# Nanobody design against a DUF4242 domain-containing protein

The target was a DUF4242 domain-containing protein from Natrialbaceae.

Target sequence: MSEPELEDFLILRDLDEPLSGETFEAAAEGSVDAVQDLKDEGVGIRWVKSDVRTQQDGAVVGTVCHFQAEDEDTLYKHADRAGLPVTRIDRHGKTLANE

Starting nanobody, numbered sequentially like the target: QVQLQESGGGLVAAGGSLRLSCAASGNTKSIRYMGWYRQAPGKERELVASIGSFANRYYADSVKGRFTISRDNAKNTVYLAMASLKPEDTAVYYCAARDPTPDPEDYRSASAWNYWGQGTQVTVSS

This is the structural model for those sequences.
Amino acid sequence: MSEPELEDFLILRDLDEPLSGETFEAAAEGSVDAVQDLKDEGVGIRWVKSDVRTQQDGAVVGTVCHFQAEDEDTLYKHADRAGLPVTRIDRHGKTLANE
Amino acid sequence: QVQLQESGGGLVAAGGSLRLSCAASGNTKSIRYMGWYRQAPGKERELVASIGSFANRYYADSVKGRFTISRDNAKNTVYLAMASLKPEDTAVYYCAARDPTPDPEDYRSASAWNYWGQGTQVTVSS
Repeated sequence: MSEPELEDFLILRDLDEPLSGETFEAAAEGSVDAVQDLKDEGVGIRWVKSDVRTQQDGAVVGTVCHFQAEDEDTLYKHADRAGLPVTRIDRHGKTLANE
Repeated sequence: QVQLQESGGGLVAAGGSLRLSCAASGNTKSIRYMGWYRQAPGKERELVASIGSFANRYYADSVKGRFTISRDNAKNTVYLAMASLKPEDTAVYYCAARDPTPDPEDYRSASAWNYWGQGTQVTVSS
């Protein structure tokens, strides 16, 4: 059986209040678990990377996450299981970088 | 498993305030959301407020601006501060918690919640 085709998404997550790095990292372990649980259920999902957004003092205010998934509904399922907010989901286009 | 213990209910005059507490014990590491439901006599339970692992909060329209949910991660305890109470807030208030098991499409539905406390009565007199 072939693997499901995954699309690339960018997920903006804004926290309702800043969290310390320690608190944020502890809560983010739930994202790892949620990804594995969905994979165990046969759902196509892969966490590619997340960029953490911080205030000057290091407190976390949100993330921009790159996921590969079957569809947007999969990303909402992941977020609910992980306890993560979703502010916006966009398709991941190409990366522009200074070489 | 997870056990939930509510406290802080009681009788209060209209316009008054109460603070409910819910302490979670047991295998709490998998809990992603905690929240409060209420049920008035003859009515279905309704989600009043919830808070996720990242402090993401939800409030029912009927309590926005009057109720505040908060969480103390060190104590595995969730609080519901209720202000400007009205007689229509009279109900049994239930603490509830969710882990990441498969759940229905409507995550606010009572059936999406795995663990429940025994309930605490809040009575608001006019």

All structures and outcomes here are computed predictions, and none was tested by experiment.

## CDR2 and its neighbouring loops

Step 1 made the binder edits Y33->F in CDR1 and S53->A and F54->L in CDR2. The starting design had no reliable placement on the target, so the old residues had no contacts to compare. Predicted affinity was higher, and this design became the current lead. F33 now rested on target D80 and G83, while A53 lay against G83 and formed a backbone-to-backbone hydrogen bond with it. L54 settled among target L15, L19, F24, A27, L84 and P85. Burying leucine in this nonpolar pocket plausibly anchored the complex, though no edit was tested alone.

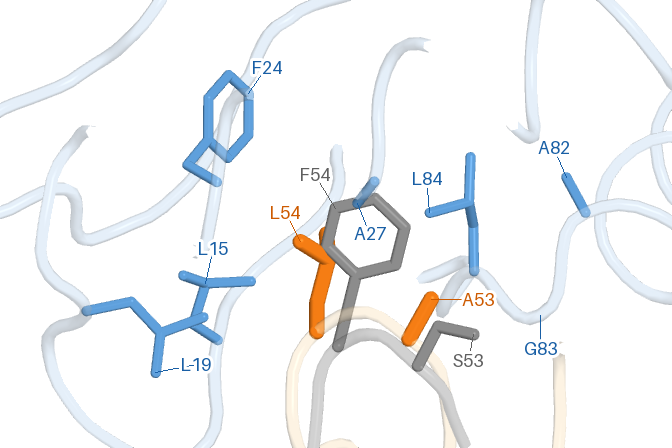
F54->L and S53->A near target L15, L19, F24, A27, G83 and L84, with old side chains gray, new ones orange and target residues blue. Throughout, dashed lines are the polar contacts of just the one model drawn; some don't hold up in repeat predictions, and the text doesn't count them.

Step 2 combined L54->V, at the pocket, with D103->Q in CDR3. D103 had formed a salt bridge with target K77 while lying near the like-charged target E41. The pair was predicted to weaken binding, and the nanobody lost its defined position. Valine reaches less far than leucine and glutamine cannot form a salt bridge, so either edit could have been responsible.

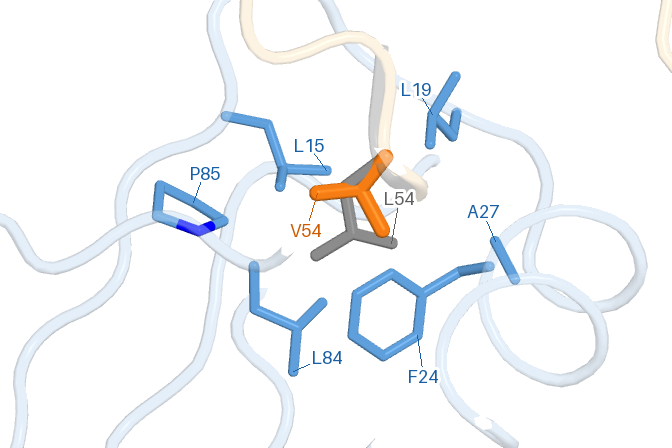
L54->V among target L15, L19, F24, A27, L84 and P85.

Step 3 tried L54->V with F33->E and P104->R. Besides L54 in its pocket, this replaced the ring lying on target D80 and G83 and a CDR3 proline with no consistent contact. Predicted affinity was lower, with no dependable binding mode. The shorter valine was again a suspect, as was placing a carboxylate beside target D80.

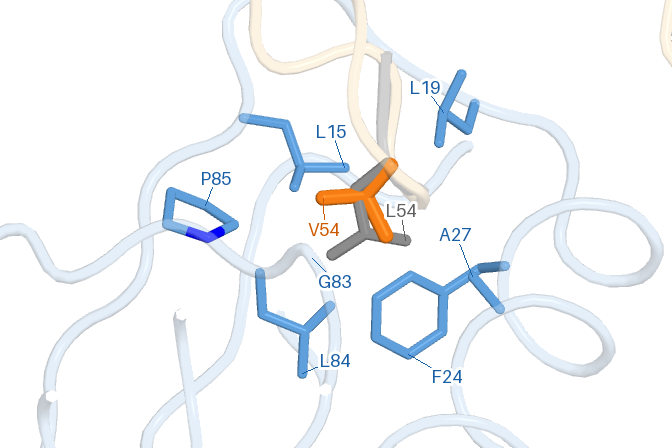
L54->V with target L15, L19, F24, A27 and G83 to P85.

## CDR1 and CDR3 against the target helices

Step 4 introduced R32->Y, P100->K and Y107->K. Binder R32 had paired with target D33 and leaned on G30 and A82, while P100 touched target R81 and Y107 touched target D80. Predicted affinity fell sharply, and the complex became uncertain. Tyrosine could not replace the charge pair, and a lysine at 100 may have been repelled by target R81.

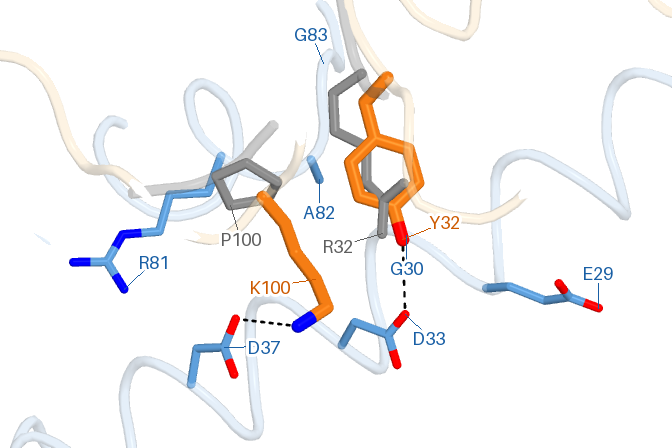
R32->Y and P100->K near target G30, D33, D37, R81 and A82.

Step 5 made F33->L, R98->A and Y107->Q. All three old residues met target D80: R98 through a salt bridge, the two rings through side-chain contact, with F33 also covering target G83. These edits were predicted to weaken binding greatly and left no settled arrangement. Stripping the charge partner and both rings from around D80 probably cost too much at once.

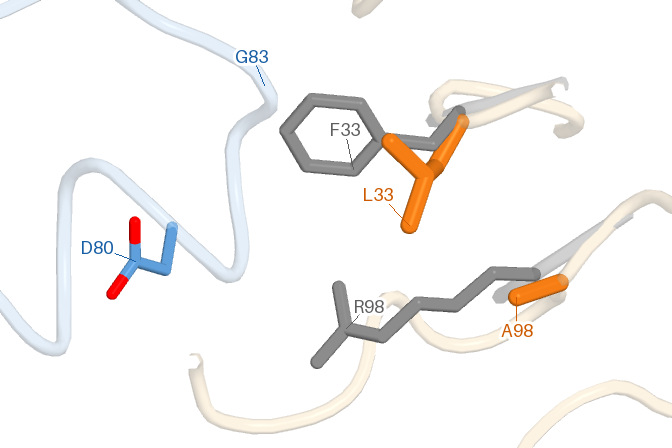
F33->L and R98->A beside target D80 and G83.

## The edges of the interface

Step 6 paired S30->R with R57->K. Binder S30 had no lasting contact, whereas R57 made a backbone hydrogen bond to target D16 and a salt bridge with E17. Predicted affinity was essentially unchanged, and the current lead stayed. R30 gained a salt bridge with target D37, while K57 kept the hydrogen bond but lost E17. The two changes may have offset each other, or both may have mattered little.

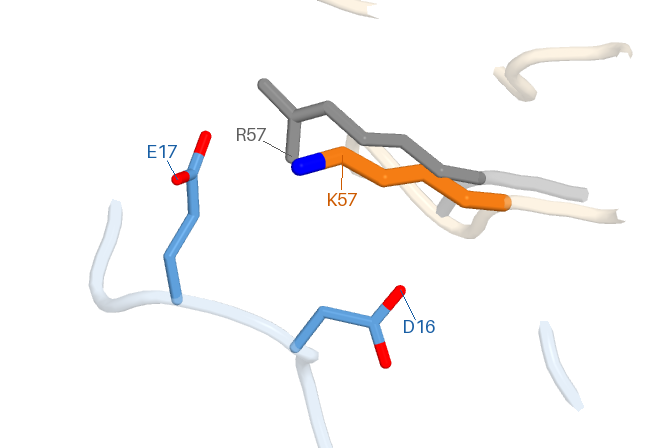
R57->K next to target D16 and E17.

Step 7 tested R32->K, R57->H and P100->R, replacing the binder's partners for target D33, E17 and R81, respectively. Predicted affinity was far lower, and no trustworthy placement emerged. Lysine retained charge but not arginine's reach, histidine is shorter and mostly neutral, and R100 would face another arginine. Their separate effects could not be resolved.

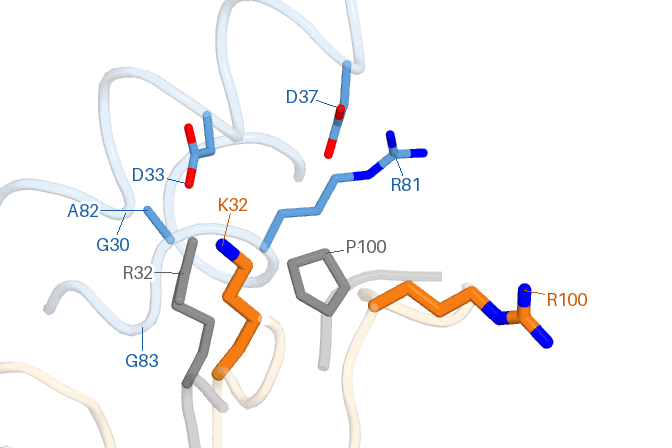
R32->K and P100->R near target G30, D33, D37, R81 and A82.

Step 8 repeated S30->R and R57->K and added D99->L in CDR3. Of the old residues, only R57 had steadily engaged the target, at D16 and E17. This combination was predicted to strengthen binding, and all three edits entered the current lead. K57 kept both interactions, neither R30 nor L99 made a steady contact, and binder R32 lost touch with target G30. Comparison with step 6 pointed to D99->L as the deciding edit. The contacts did not explain why, although removing a negative charge might suit this acidic target.

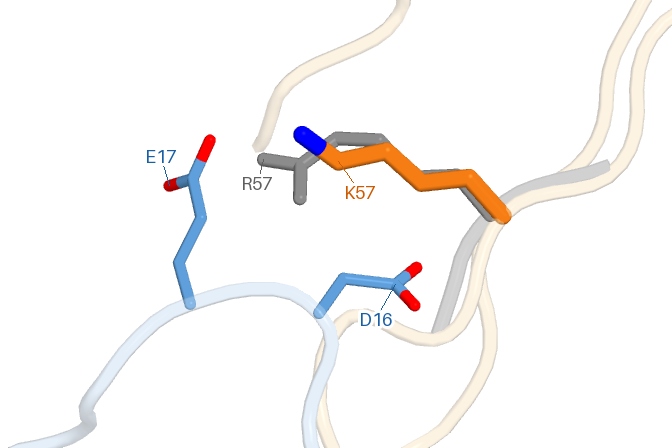
R57->K with target D16 and E17.

Step 9 made the single edit K29->S, at a CDR1 position with no regular target partner. Predicted affinity stayed about level, so the edit was not kept. Serine made no steady contact either, suggesting that this side chain contributed little.

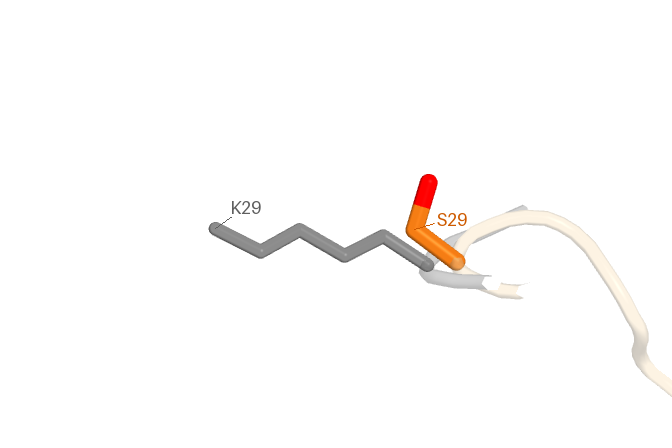
K29->S, with no target residue near enough to draw.

Step 10 changed only R32->M. The arginine had formed a salt bridge with target D33 and lain against A82. The edit was predicted to weaken binding severely, and the nanobody no longer had a clear position. Methionine is also long and flexible but carries no charge, so the likely loss was the charged tip that paired with D33.

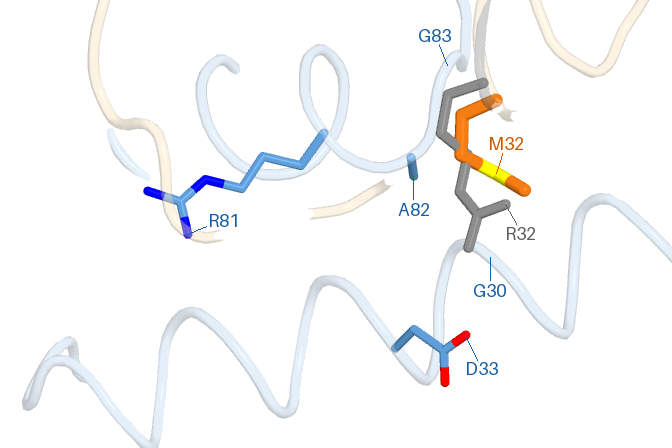
R32->M near target G30, D33, R81, A82 and G83.

Step 11 combined M34->V in CDR1 with A110->P in CDR3, neither old residue having a persistent target contact. Predicted affinity rose, and both edits were carried into the current lead. The new residues also stayed clear of the target, so contacts offered no explanation. A branched valine and a rigid proline both restrict the backbone, and either might have steadied the binding loops.

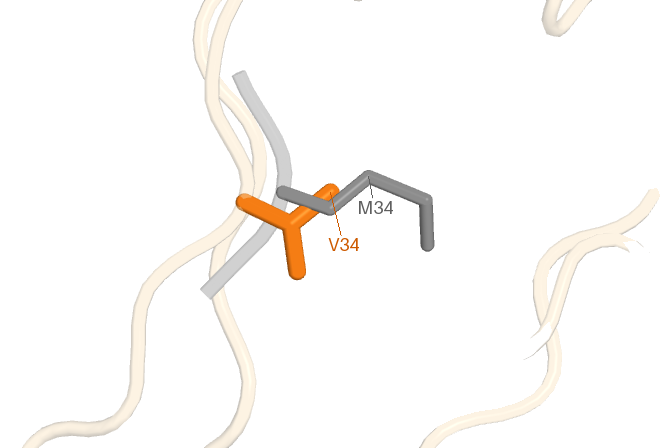
M34->V, with no target residue within drawing range.

## Around target D80, R81 and G83

Step 12 made G52->S in CDR2, where the glycine had only grazed target G83. Predicted affinity was much lower. Serine also just brushed G83, but neighbouring A53 lost both its backbone hydrogen bond and its close fit there, and binder R32 lost a contact with target R81. Binder N56 gained a hydrogen bond and contact with target D16, which did not compensate. Even a small side chain at 52 apparently shifted the loop away from G83.

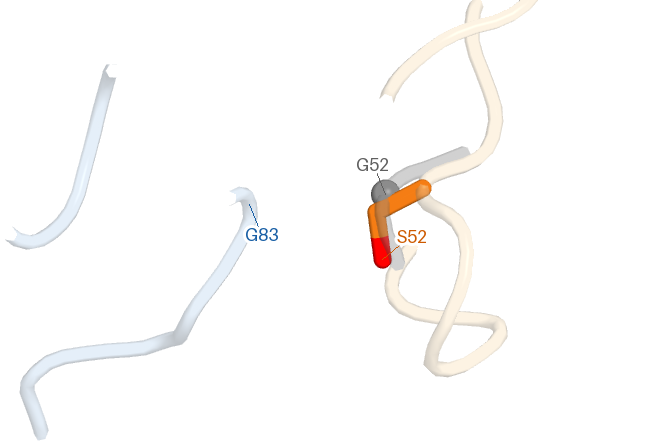
G52->S beside target G83.

Step 13 introduced R32->S, F33->T and P102->I. R32 had bridged to target D33 and touched R81 and A82, F33 had covered target D80 and G83, and P102 had lightly met target R81. Together they were predicted to weaken binding substantially. S32 hydrogen-bonded to the target R81 backbone and still touched A82, but the salt bridge was gone. T33 scarcely reached G83, and I102 had no steady partner. Small polar residues seemed poor substitutes for the charge and the ring, though the proline edit may also have contributed.

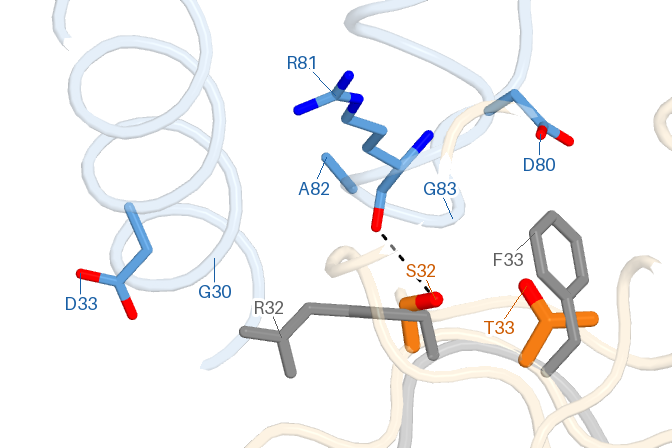
R32->S and F33->T near target D33 and D80 to G83.

Step 14 paired F33->V with P100->R, replacing the ring on target D80 and G83 and the proline against target R81. Predicted affinity dropped steeply, and the placement became unreliable. Valine offers less surface than phenylalanine. A positive residue at 100 had also featured in steps 4 and 7, consistent with repulsion from R81, but it was never tested alone.

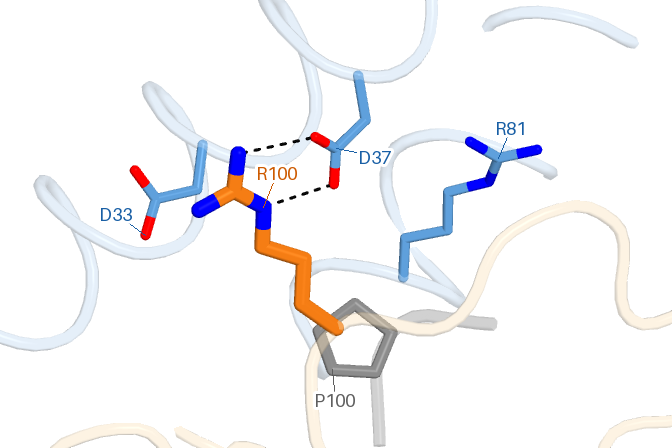
P100->R near target D33, D37 and R81.

Step 15 made Y107->P in CDR3, where the tyrosine by then had only marginal contact with target D80. The edit was predicted to strengthen binding and joined the current lead. Proline touched D80 just as lightly, but binder T101 came to rest on target R81 while binder R32 lost its contact with R81. The gain probably came from reshaping or stiffening CDR3.

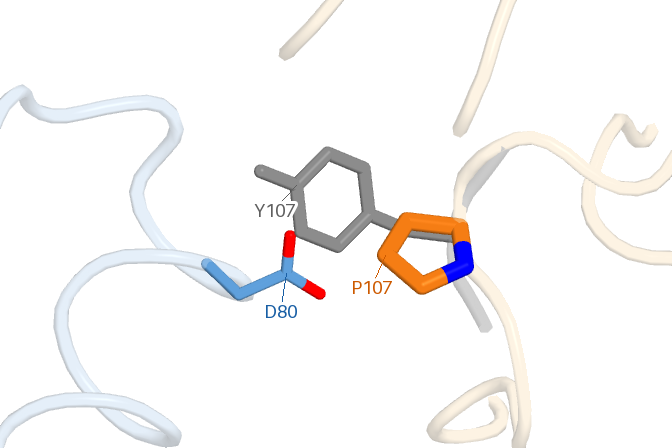
Y107->P beside target D80.

## The CDR2 pocket and the CDR3 face

Step 16 combined L54->A, R98->T and D103->N. L54 had filled the nonpolar pocket, R98 had paired with target D80, and D103 had lain against target K77, forming salt bridges with it and R81. Predicted affinity was far lower, with no well-defined complex. Alanine would leave the pocket largely empty and the other edits removed complementary charges, so several causes were plausible.

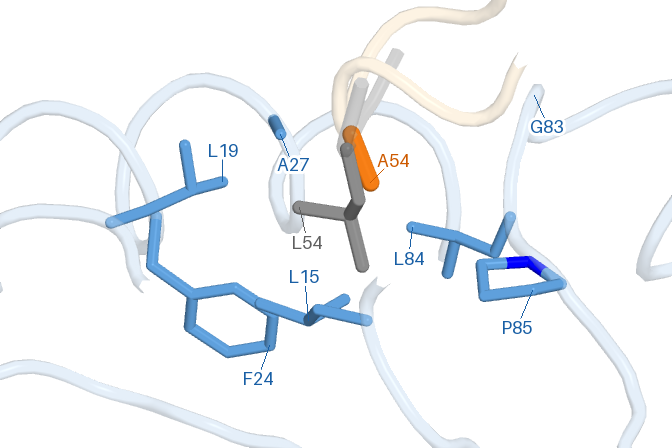
L54->A among target L15, L19, F24, A27, L84 and P85.

Step 17 made N56->W and T101->W. Binder N56 had hydrogen-bonded to the target G83 backbone and touched P85, while T101 sat on target R81. The two tryptophans were predicted to weaken binding markedly, and no stable placement was found. One or both rings may have been too bulky, and tryptophan would be unlikely to reproduce the asparagine's hydrogen bond.

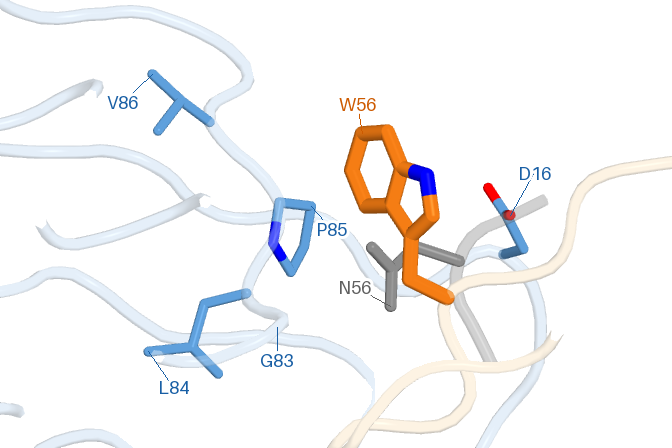
N56->W near target D16, G83, L84, P85 and V86.

Step 18 tested F33->L, A53->I and L54->F, restoring the starting residue at 54. F33 had rested on target D80 and G83, A53 had fitted against and hydrogen-bonded to G83, and L54 had occupied the pocket. Predicted affinity was much lower, and the binding mode became uncertain. All three replacements were hydrophobic, which suggested that shape mattered: isoleucine could crowd G83, phenylalanine could overfill the pocket, and leucine lacks a flat ring.

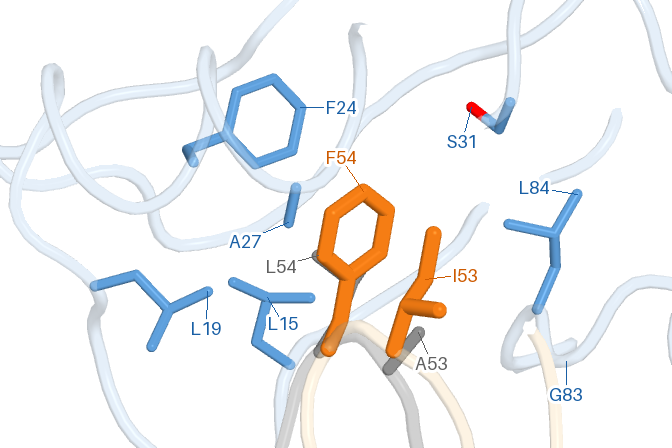
L54->F and A53->I near target L15, L19, F24, A27, G83 and L84.

Step 19 made P104->E, at a CDR3 proline that had only skimmed target D80. The edit was predicted to weaken binding and was not kept. Glutamate found no steady partner, and binder T101 lost its contact with target R81. Removing proline may have loosened the loop, which would also fit the arginine tried here in step 3.

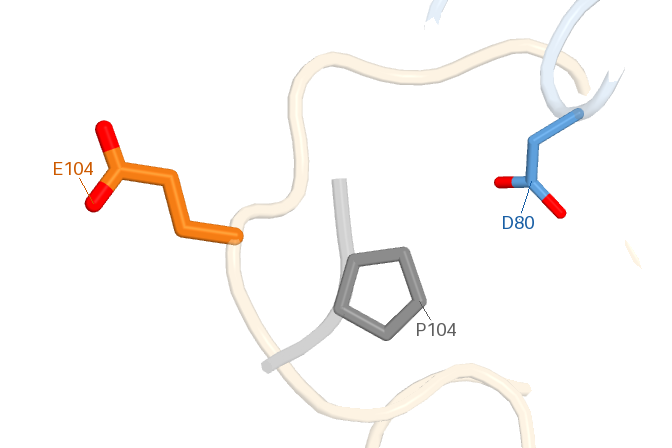
P104->E beside target D80.

## The whole interface

The best design overall came from step 15, with a confidently modelled interface and far higher predicted affinity than the start. It carried S30->R, Y33->F, M34->V, S53->A, F54->L, R57->K, D99->L, Y107->P and A110->P.

Final nanobody: QVQLQESGGGLVAAGGSLRLSCAASGNTKRIRFVGWYRQAPGKERELVASIGALANKYYADSVKGRFTISRDNAKNTVYLAMASLKPEDTAVYYCAARLPTPDPEDPRSPSAWNYWGQGTQVTVSS

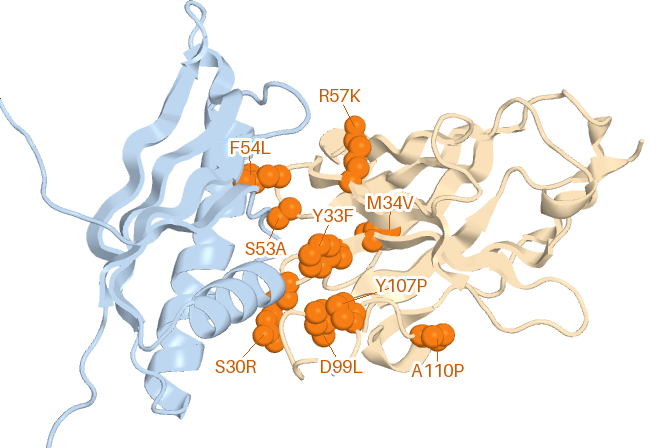
The final complex, with the target pale blue, the binder pale orange and side chains that differ from the start as orange spheres.

## What this target wants from a binder

The predictions favored leucine at binder position 54, in the pocket formed by target L15, L19, F24, A27, L84 and P85. Designs with smaller or larger residues there fared worse, though always alongside other edits. At target G83 they favored a close backbone approach, with glycine at binder 52, alanine at 53, a hydrogen-bonding asparagine at 56 and the flat ring of F33 spanning target D80 and G83.

Around that core, the favored design matched charges: binder R32 with target D33, binder R98 with target D80, binder D103 with target K77 and R81, and binder K57, where arginine also served, with target E17. Compact P100 and T101 lay against target R81. Prolines at binder 104 and 107 and leucine at 99 were also favored despite little direct contact, possibly through loop shape or charge.

The clearest things to avoid, each predicted to weaken binding as a single edit, were replacing R32 with an uncharged residue, adding a side chain at G52 and exchanging P104 for glutamate. Combined edits also argued, less directly, against losing the F33 ring or the charges at 98 and 103, placing positive charge at 100, and adding bulk at 53, 56 or 101.